The target is an EthD domain-containing protein.

Target sequence: MIVVSVMYGPDARFDEDYYLATHMPLVRERWHGLLSDARVLKGLPAPDGAKPAYQIMAELTFPSPAELQQAMGGPHAAEIMADIANFTDARPVMQVSSLID

Starting binder sequence: QEKLAALRAKKWALEFYIEFMEVIRNYFEQMIEEFGEEDPEARREYEEQLEQIEQKLEELEEELEELEEELEEEEEEERRRQ

Computed backbone of the complex, before any changes:
Amino acid sequence: MIVVSVMYGPDARFDEDYYLATHMPLVRERWHGLLSDARVLKGLPAPDGAKPAYQIMAELTFPSPAELQQAMGGPHAAEIMADIANFTDARPVMQVSSLID
Amino acid sequence: QEKLAALRAKKWALEFYIEFMEVIRNYFEQMIEEFGEEDPEARREYEEQLEQIEQKLEELEEELEELEEELEEEEEEERRRQ
Repeated sequence: MIVVSVMYGPDARFDEDYYLATHMPLVRERWHGLLSDARVLKGLPAPDGAKPAYQIMAELTFPSPAELQQAMGGPHAAEIMADIANFTDARPVMQVSSLID
Repeated sequence: QEKLAALRAKKWALEFYIEFMEVIRNYFEQMIEEFGEEDPEARREYEEQLEQIEQKLEELEEELEELEEELEEEEEEERRRQ
């Protein structure tokens, strides 16, 4: 399993309602059949009140590297990337990880 | 003004898409290096996928070059109006 993490820093404006109601449904719909899971995590402040490293994180899970390539190299990636400006002015941070358990 | 804002937004999205594809390219390069000699069939499959990733990156970079030229022309026109 391959997990793509897309992470948004704590200081940017972020429209959570648009993200959850529009952006993530778009992602799940366009990459239907390629994603095995898609989760959204909200960063919580530390006990001392410090901001989390990321305010929002998405975890996009693909069955194999082949599905990841088909998603990112396919016909829908440009639309999904262009939609990011509709909910944030942050430049997201991306990491590719493998599930090791 | 509206055209210029639209071009800047399109450039931002395209730059991010390229950055994502570069991360993915690096991932596939690492996989080929780590596994390819022990499993030639898997290596060939990953190399085909990497070739598709590299072709997509070339297309996106050409798009970005064209967009940057269009943006420069619009920015110069806007300066002449002011």

All structures and binding outcomes here are a model's predictions; none is measured experimentally.

The first mutant combines Y17F and F28E in the binder's first helix. Y17 hydrogen-bonds to the backbone of target M72 and lies against M72, A77, A78 and M81, while F28 rests on target P65. The modelled interaction gets weaker. The binder shifts, F17 meets target Q69, M72 and G73, and E28 hardly reaches P65. Losing either the hydroxyl or the ring against proline could be responsible.

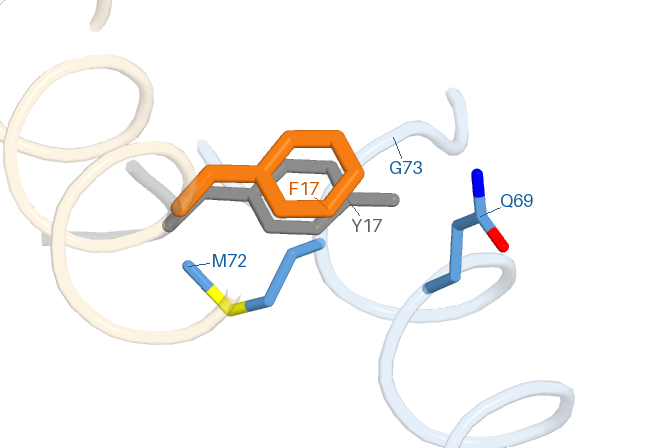
Y17F near target Q69, M72 and G73, with the old binder overlaid on the new pose (old side chain gray, new orange, target blue). Only one of the repeated predictions is pictured each time, with dashes for its possible hydrogen bonds; some don't hold up in repeat predictions, and the text doesn't count them.

E19I and Q49K replace a glutamate that forms a salt bridge with target R91 and a second-helix glutamine that touches target A66. The predicted loss is large. The model cannot place the binder reliably; removing the charge pair is a plausible cause, though neither swap is tested alone.

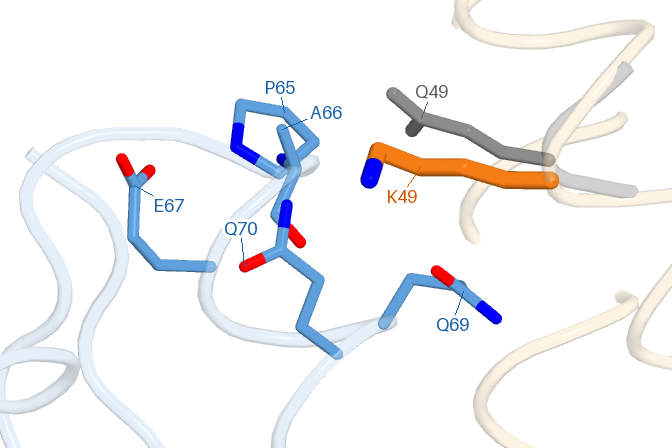
Q49K overlaid on the earlier pose, with target P65, A66, E67, Q69 and Q70.

E15Y puts an aromatic ring where the binder's glutamate only grazes target R91. Predicted binding is essentially unchanged. Y15 finds no lasting contact, suggesting that this position contributes little here, and the starting design remains the current lead.

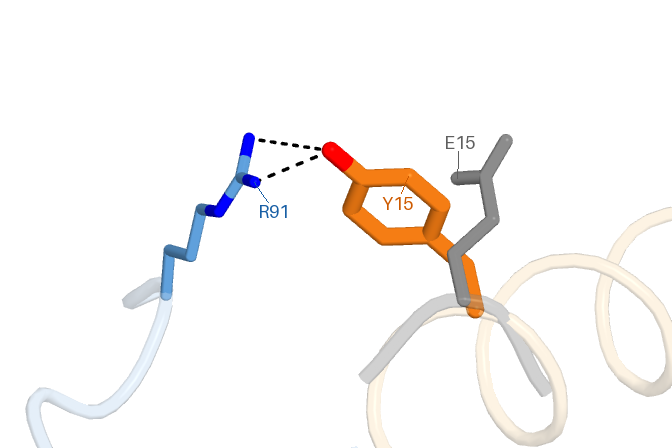
E15Y beside target R91.

F16R and Y17K make two aromatic positions basic. F16 lies against target M81, I84 and P92, and Y17 bonds to the target's M72 backbone. By the model, this mutant is about as likely to bind, and it is not kept. R16 touches target R91 despite their like charges, while K17 touches target A77 and hydrogen-bonds to the G74 backbone. Lysine may stand in for tyrosine as a hydrogen-bond donor.

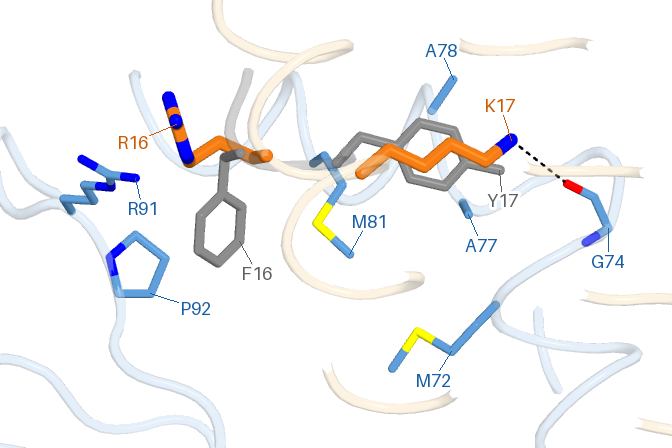
F16R and Y17K with target M72, G74, A77, A78, M81, R91 and P92.

Y17E and I24E put acids in place of that tyrosine and of an isoleucine nestled against target L68 and M72. The result is a far poorer predicted binder. No dependable arrangement emerges, probably because carboxylates are costly to bury against such a nonpolar surface.

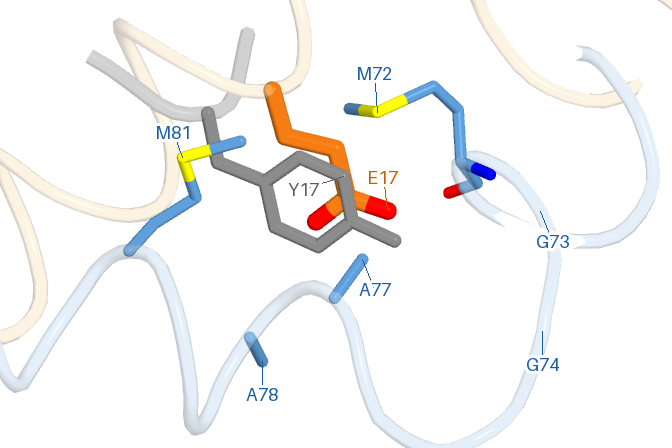
Y17E with target M72, G73, G74, A77, A78 and M81.

Q49R lengthens the binder side chain beside target A66 and gives it a positive charge. The modelled interaction holds about level, and the swap is set aside. R49 still touches A66 and adds a hydrogen bond to target Q69, so an extra bond need not bring a predicted gain.

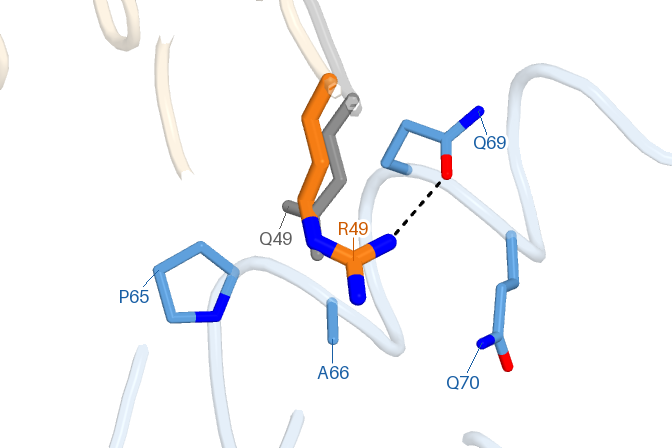
Q49R with target P65, A66, Q69 and Q70.

F20Y adds a hydroxyl to a ring seated among target M72, M81 and M94, while Q49N shortens the amide beside target A66. This mutant is less likely to bind, by the model. Y20 keeps the methionines and reaches target V6, and N49 moves to target Q69. A polar hydroxyl may be unwelcome in this greasy pocket.

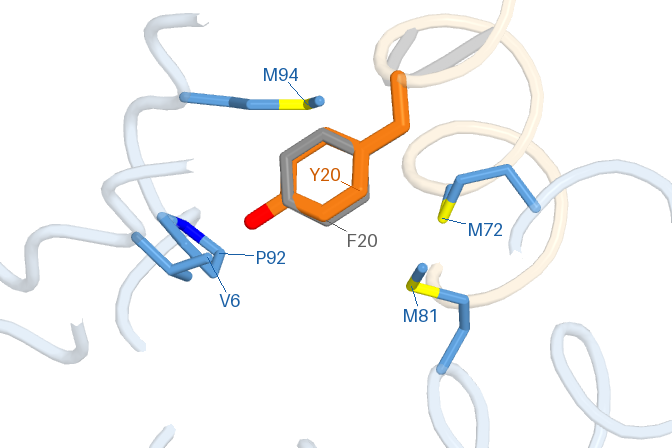
F20Y among target V6, M72, M81, P92 and M94.

E19D shortens the acid paired with target R91, and F28A removes the ring on target P65. The modelled interaction gets much weaker. D19 preserves the salt bridge, but A28 has no stable partner. Lost nonpolar contact, poorer bridge geometry or both could account for the drop.

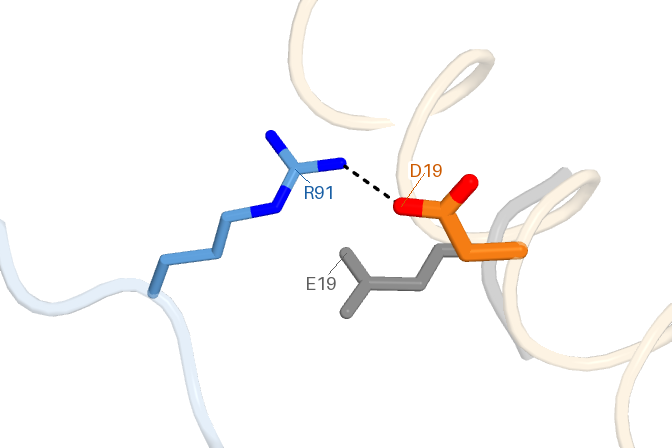
E19D beside target R91.

Y17I alone replaces the tyrosine that spans target M72, A77, A78 and M81. A large predicted loss follows. I17 retains the last three neighbours but loses M72 and its backbone hydrogen bond, and binder F20 parts from target M81. Hydrophobicity alone seems insufficient at position 17.

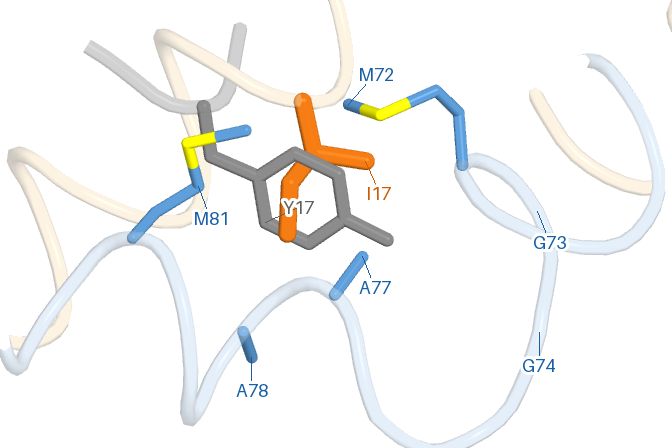
Y17I with target M72, G73, G74, A77, A78 and M81.

Y17M places a flexible chain at the same site, and Y27I replaces a ring touching target I2, P65 and V96. Together they make a poorer predicted binder. M17 holds only target A77 and A78, I27 holds only P65, and binder E19 loses its bridge to target R91. The result again fits a preference for a hydrogen-bond donor at 17, although Y27I may contribute.

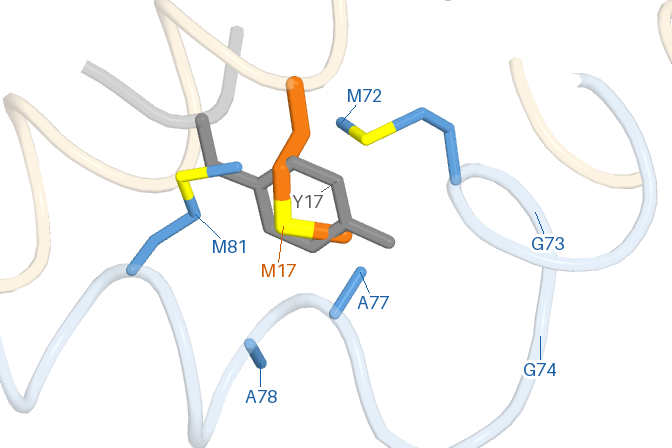
Y17M with target M72, G73, G74, A77, A78 and M81.

V23A trims a first-helix valine that just brushes target M94 and V96. The modelled interaction gets stronger, and this mutant becomes the current lead. A23 itself makes little contact, but binder Y27 trades target P65 for a hydrogen bond to S98, F28 reaches target L68, and E45 meets target P65. The smaller side chain may let its neighbours settle more favorably.

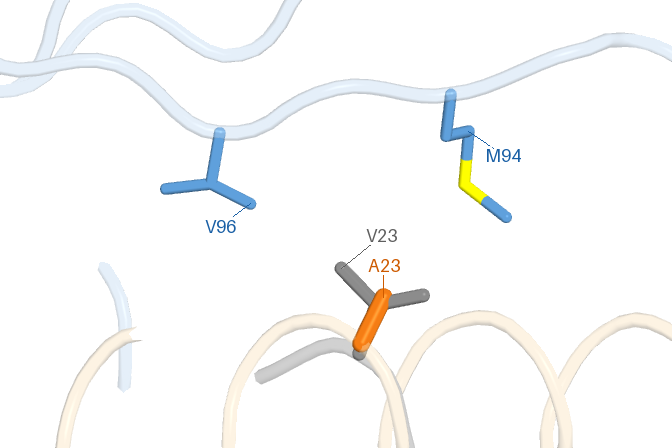
V23A beside target M94 and V96.

With A23 in place, M21F and I24M alter two binder residues resting on target M72, the second also on L68. The mutant is far less likely to bind, by the model. Its placement is too uncertain for contacts to explain why, though a rigid ring and a longer chain might crowd M72.

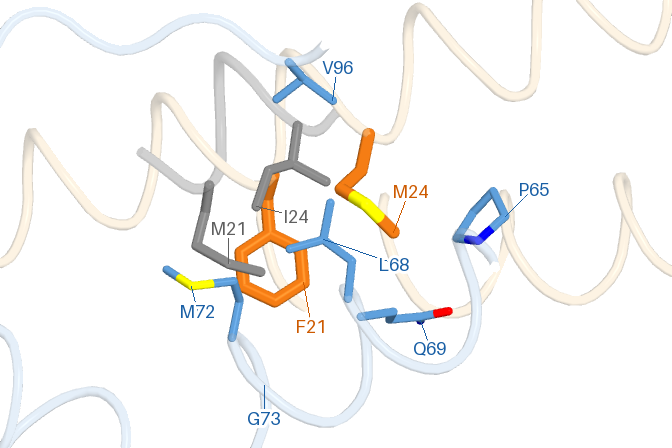
M21F and I24M with target P65, L68, Q69, M72, G73 and V96.

W12L and Y27H shrink two aromatics at opposite ends of the binding face. W12 leans on target I84, while Y27 contacts target I2, V96 and S97 and hydrogen-bonds to S98. The pair brings a predicted gain, and both swaps join the current lead. L12 makes no persistent contact, and H27 stays against V96 and S97. Compact, polar histidine may suit this strand, but the contacts do not explain the gain or assign it to either swap.

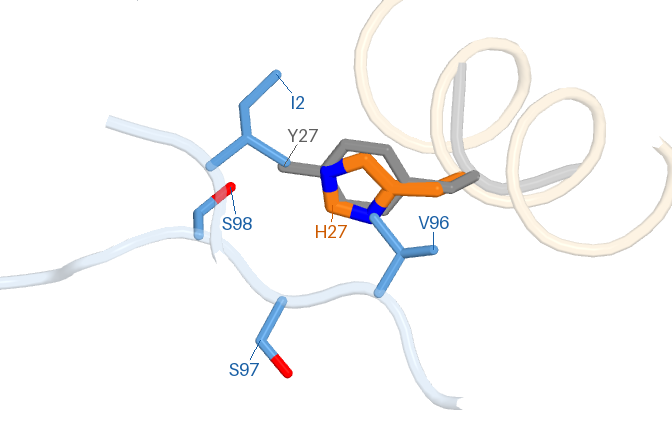
Y27H with target I2, V96, S97 and S98.

F20I and A23Y redistribute bulk along the first helix. F20 now sits among target V6, M72, M81, P92 and M94, and A23 touches target M94. Predicted binding weakens sharply. The binder shifts, I20 keeps only the methionines, and Y23 meets target V96 as H27 loses it. Isoleucine probably underfills the pocket, and tyrosine may push the helix aside.

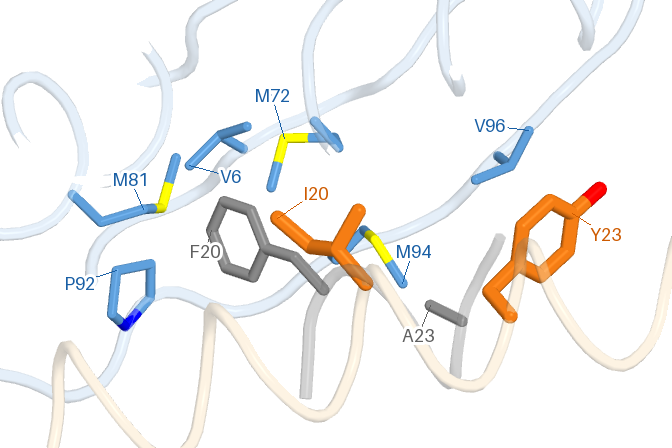
F20I and A23Y with target V6, M72, M81, P92, M94 and V96.

M21G removes a side chain lying on target M72, and Q49N shortens one that now touches target P65, A66 and Q69. This is a better predicted binder, and it becomes the current lead. G21 scarcely reaches M72, while N49 keeps the same neighbours. Binder E15 gains a salt bridge to target R91, F16 reaches target M81, and F20 exchanges target V6 for V4. Less bulk at 21 may help the aromatics seat, but neither swap is isolated, and Q49N also accompanies the earlier predicted loss with F20Y.

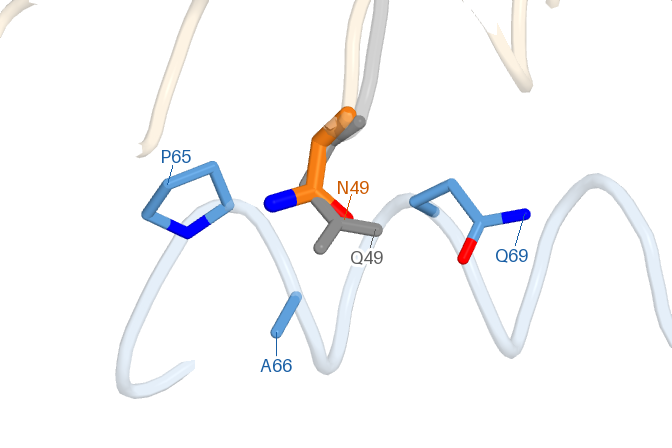
Q49N with target P65, A66 and Q69.

E19D and M31E shorten the partner of target R91 and add an acid where methionine skims target S98. The modelled interaction becomes far weaker. D19 keeps the bridge and touches target M94, and E31 hydrogen-bonds to S98. However, binder H27 loses a hydrogen bond to the target's V96 backbone, and N49 loses target A66. Both mutants containing E19D fare badly, hinting that glutamate's reach matters, though each carries another swap.

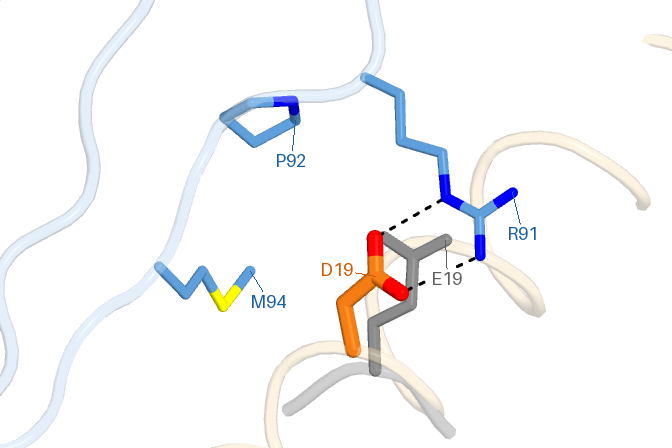
E19D with target R91, P92 and M94.

The best design overall carries W12L, M21G, V23A, Y27H and Q49N. It is a far better predicted binder than the start, and the model is confident of its interface.

Final binder sequence: QEKLAALRAKKLALEFYIEFGEAIRNHFEQMIEEFGEEDPEARREYEENLEQIEQKLEELEEELEELEEELEEEEEEERRRQ

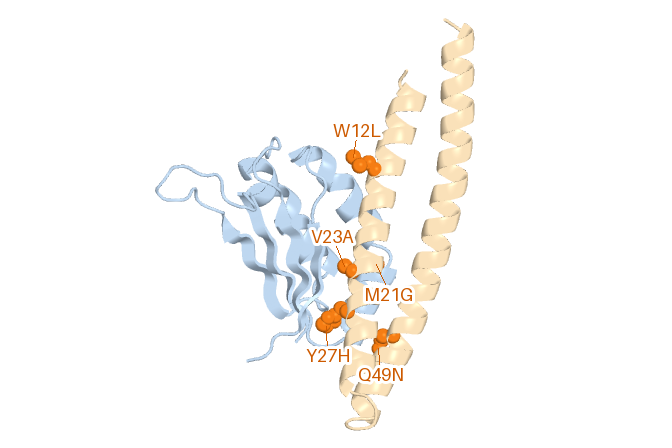
The final complex, with the target pale blue, the binder pale orange and side chains that differ from the start as orange spheres.

The predictions favor a binder whose first helix covers the target's methionine-rich patch. F20 fills the pocket around target M72, M81 and M94, with I24 on target L68 and M72 and F28 on target P65 and L68. Position 17 appears to need both reach and a hydrogen-bond donor for the target backbone. Tyrosine supplies these beside F16, and lysine is tolerated when paired with R16.

Around this core, the predictions favor glutamate at binder position 19 facing target R91, and alanine at 23. Glycine at 21 and histidine at 27, which finally hydrogen-bonds to target V96 and S98, are each supported only as part of a pair. On the second helix, N49 lies against target P65, A66 and Q69, though this position, like 15, accepts some variation. The changes to avoid, mostly judged from double swaps, are acids in the nonpolar patch, a purely nonpolar residue at 17, a shortened or missing acid at 19, replacement of F20 or F28, and added bulk at 21 or 23.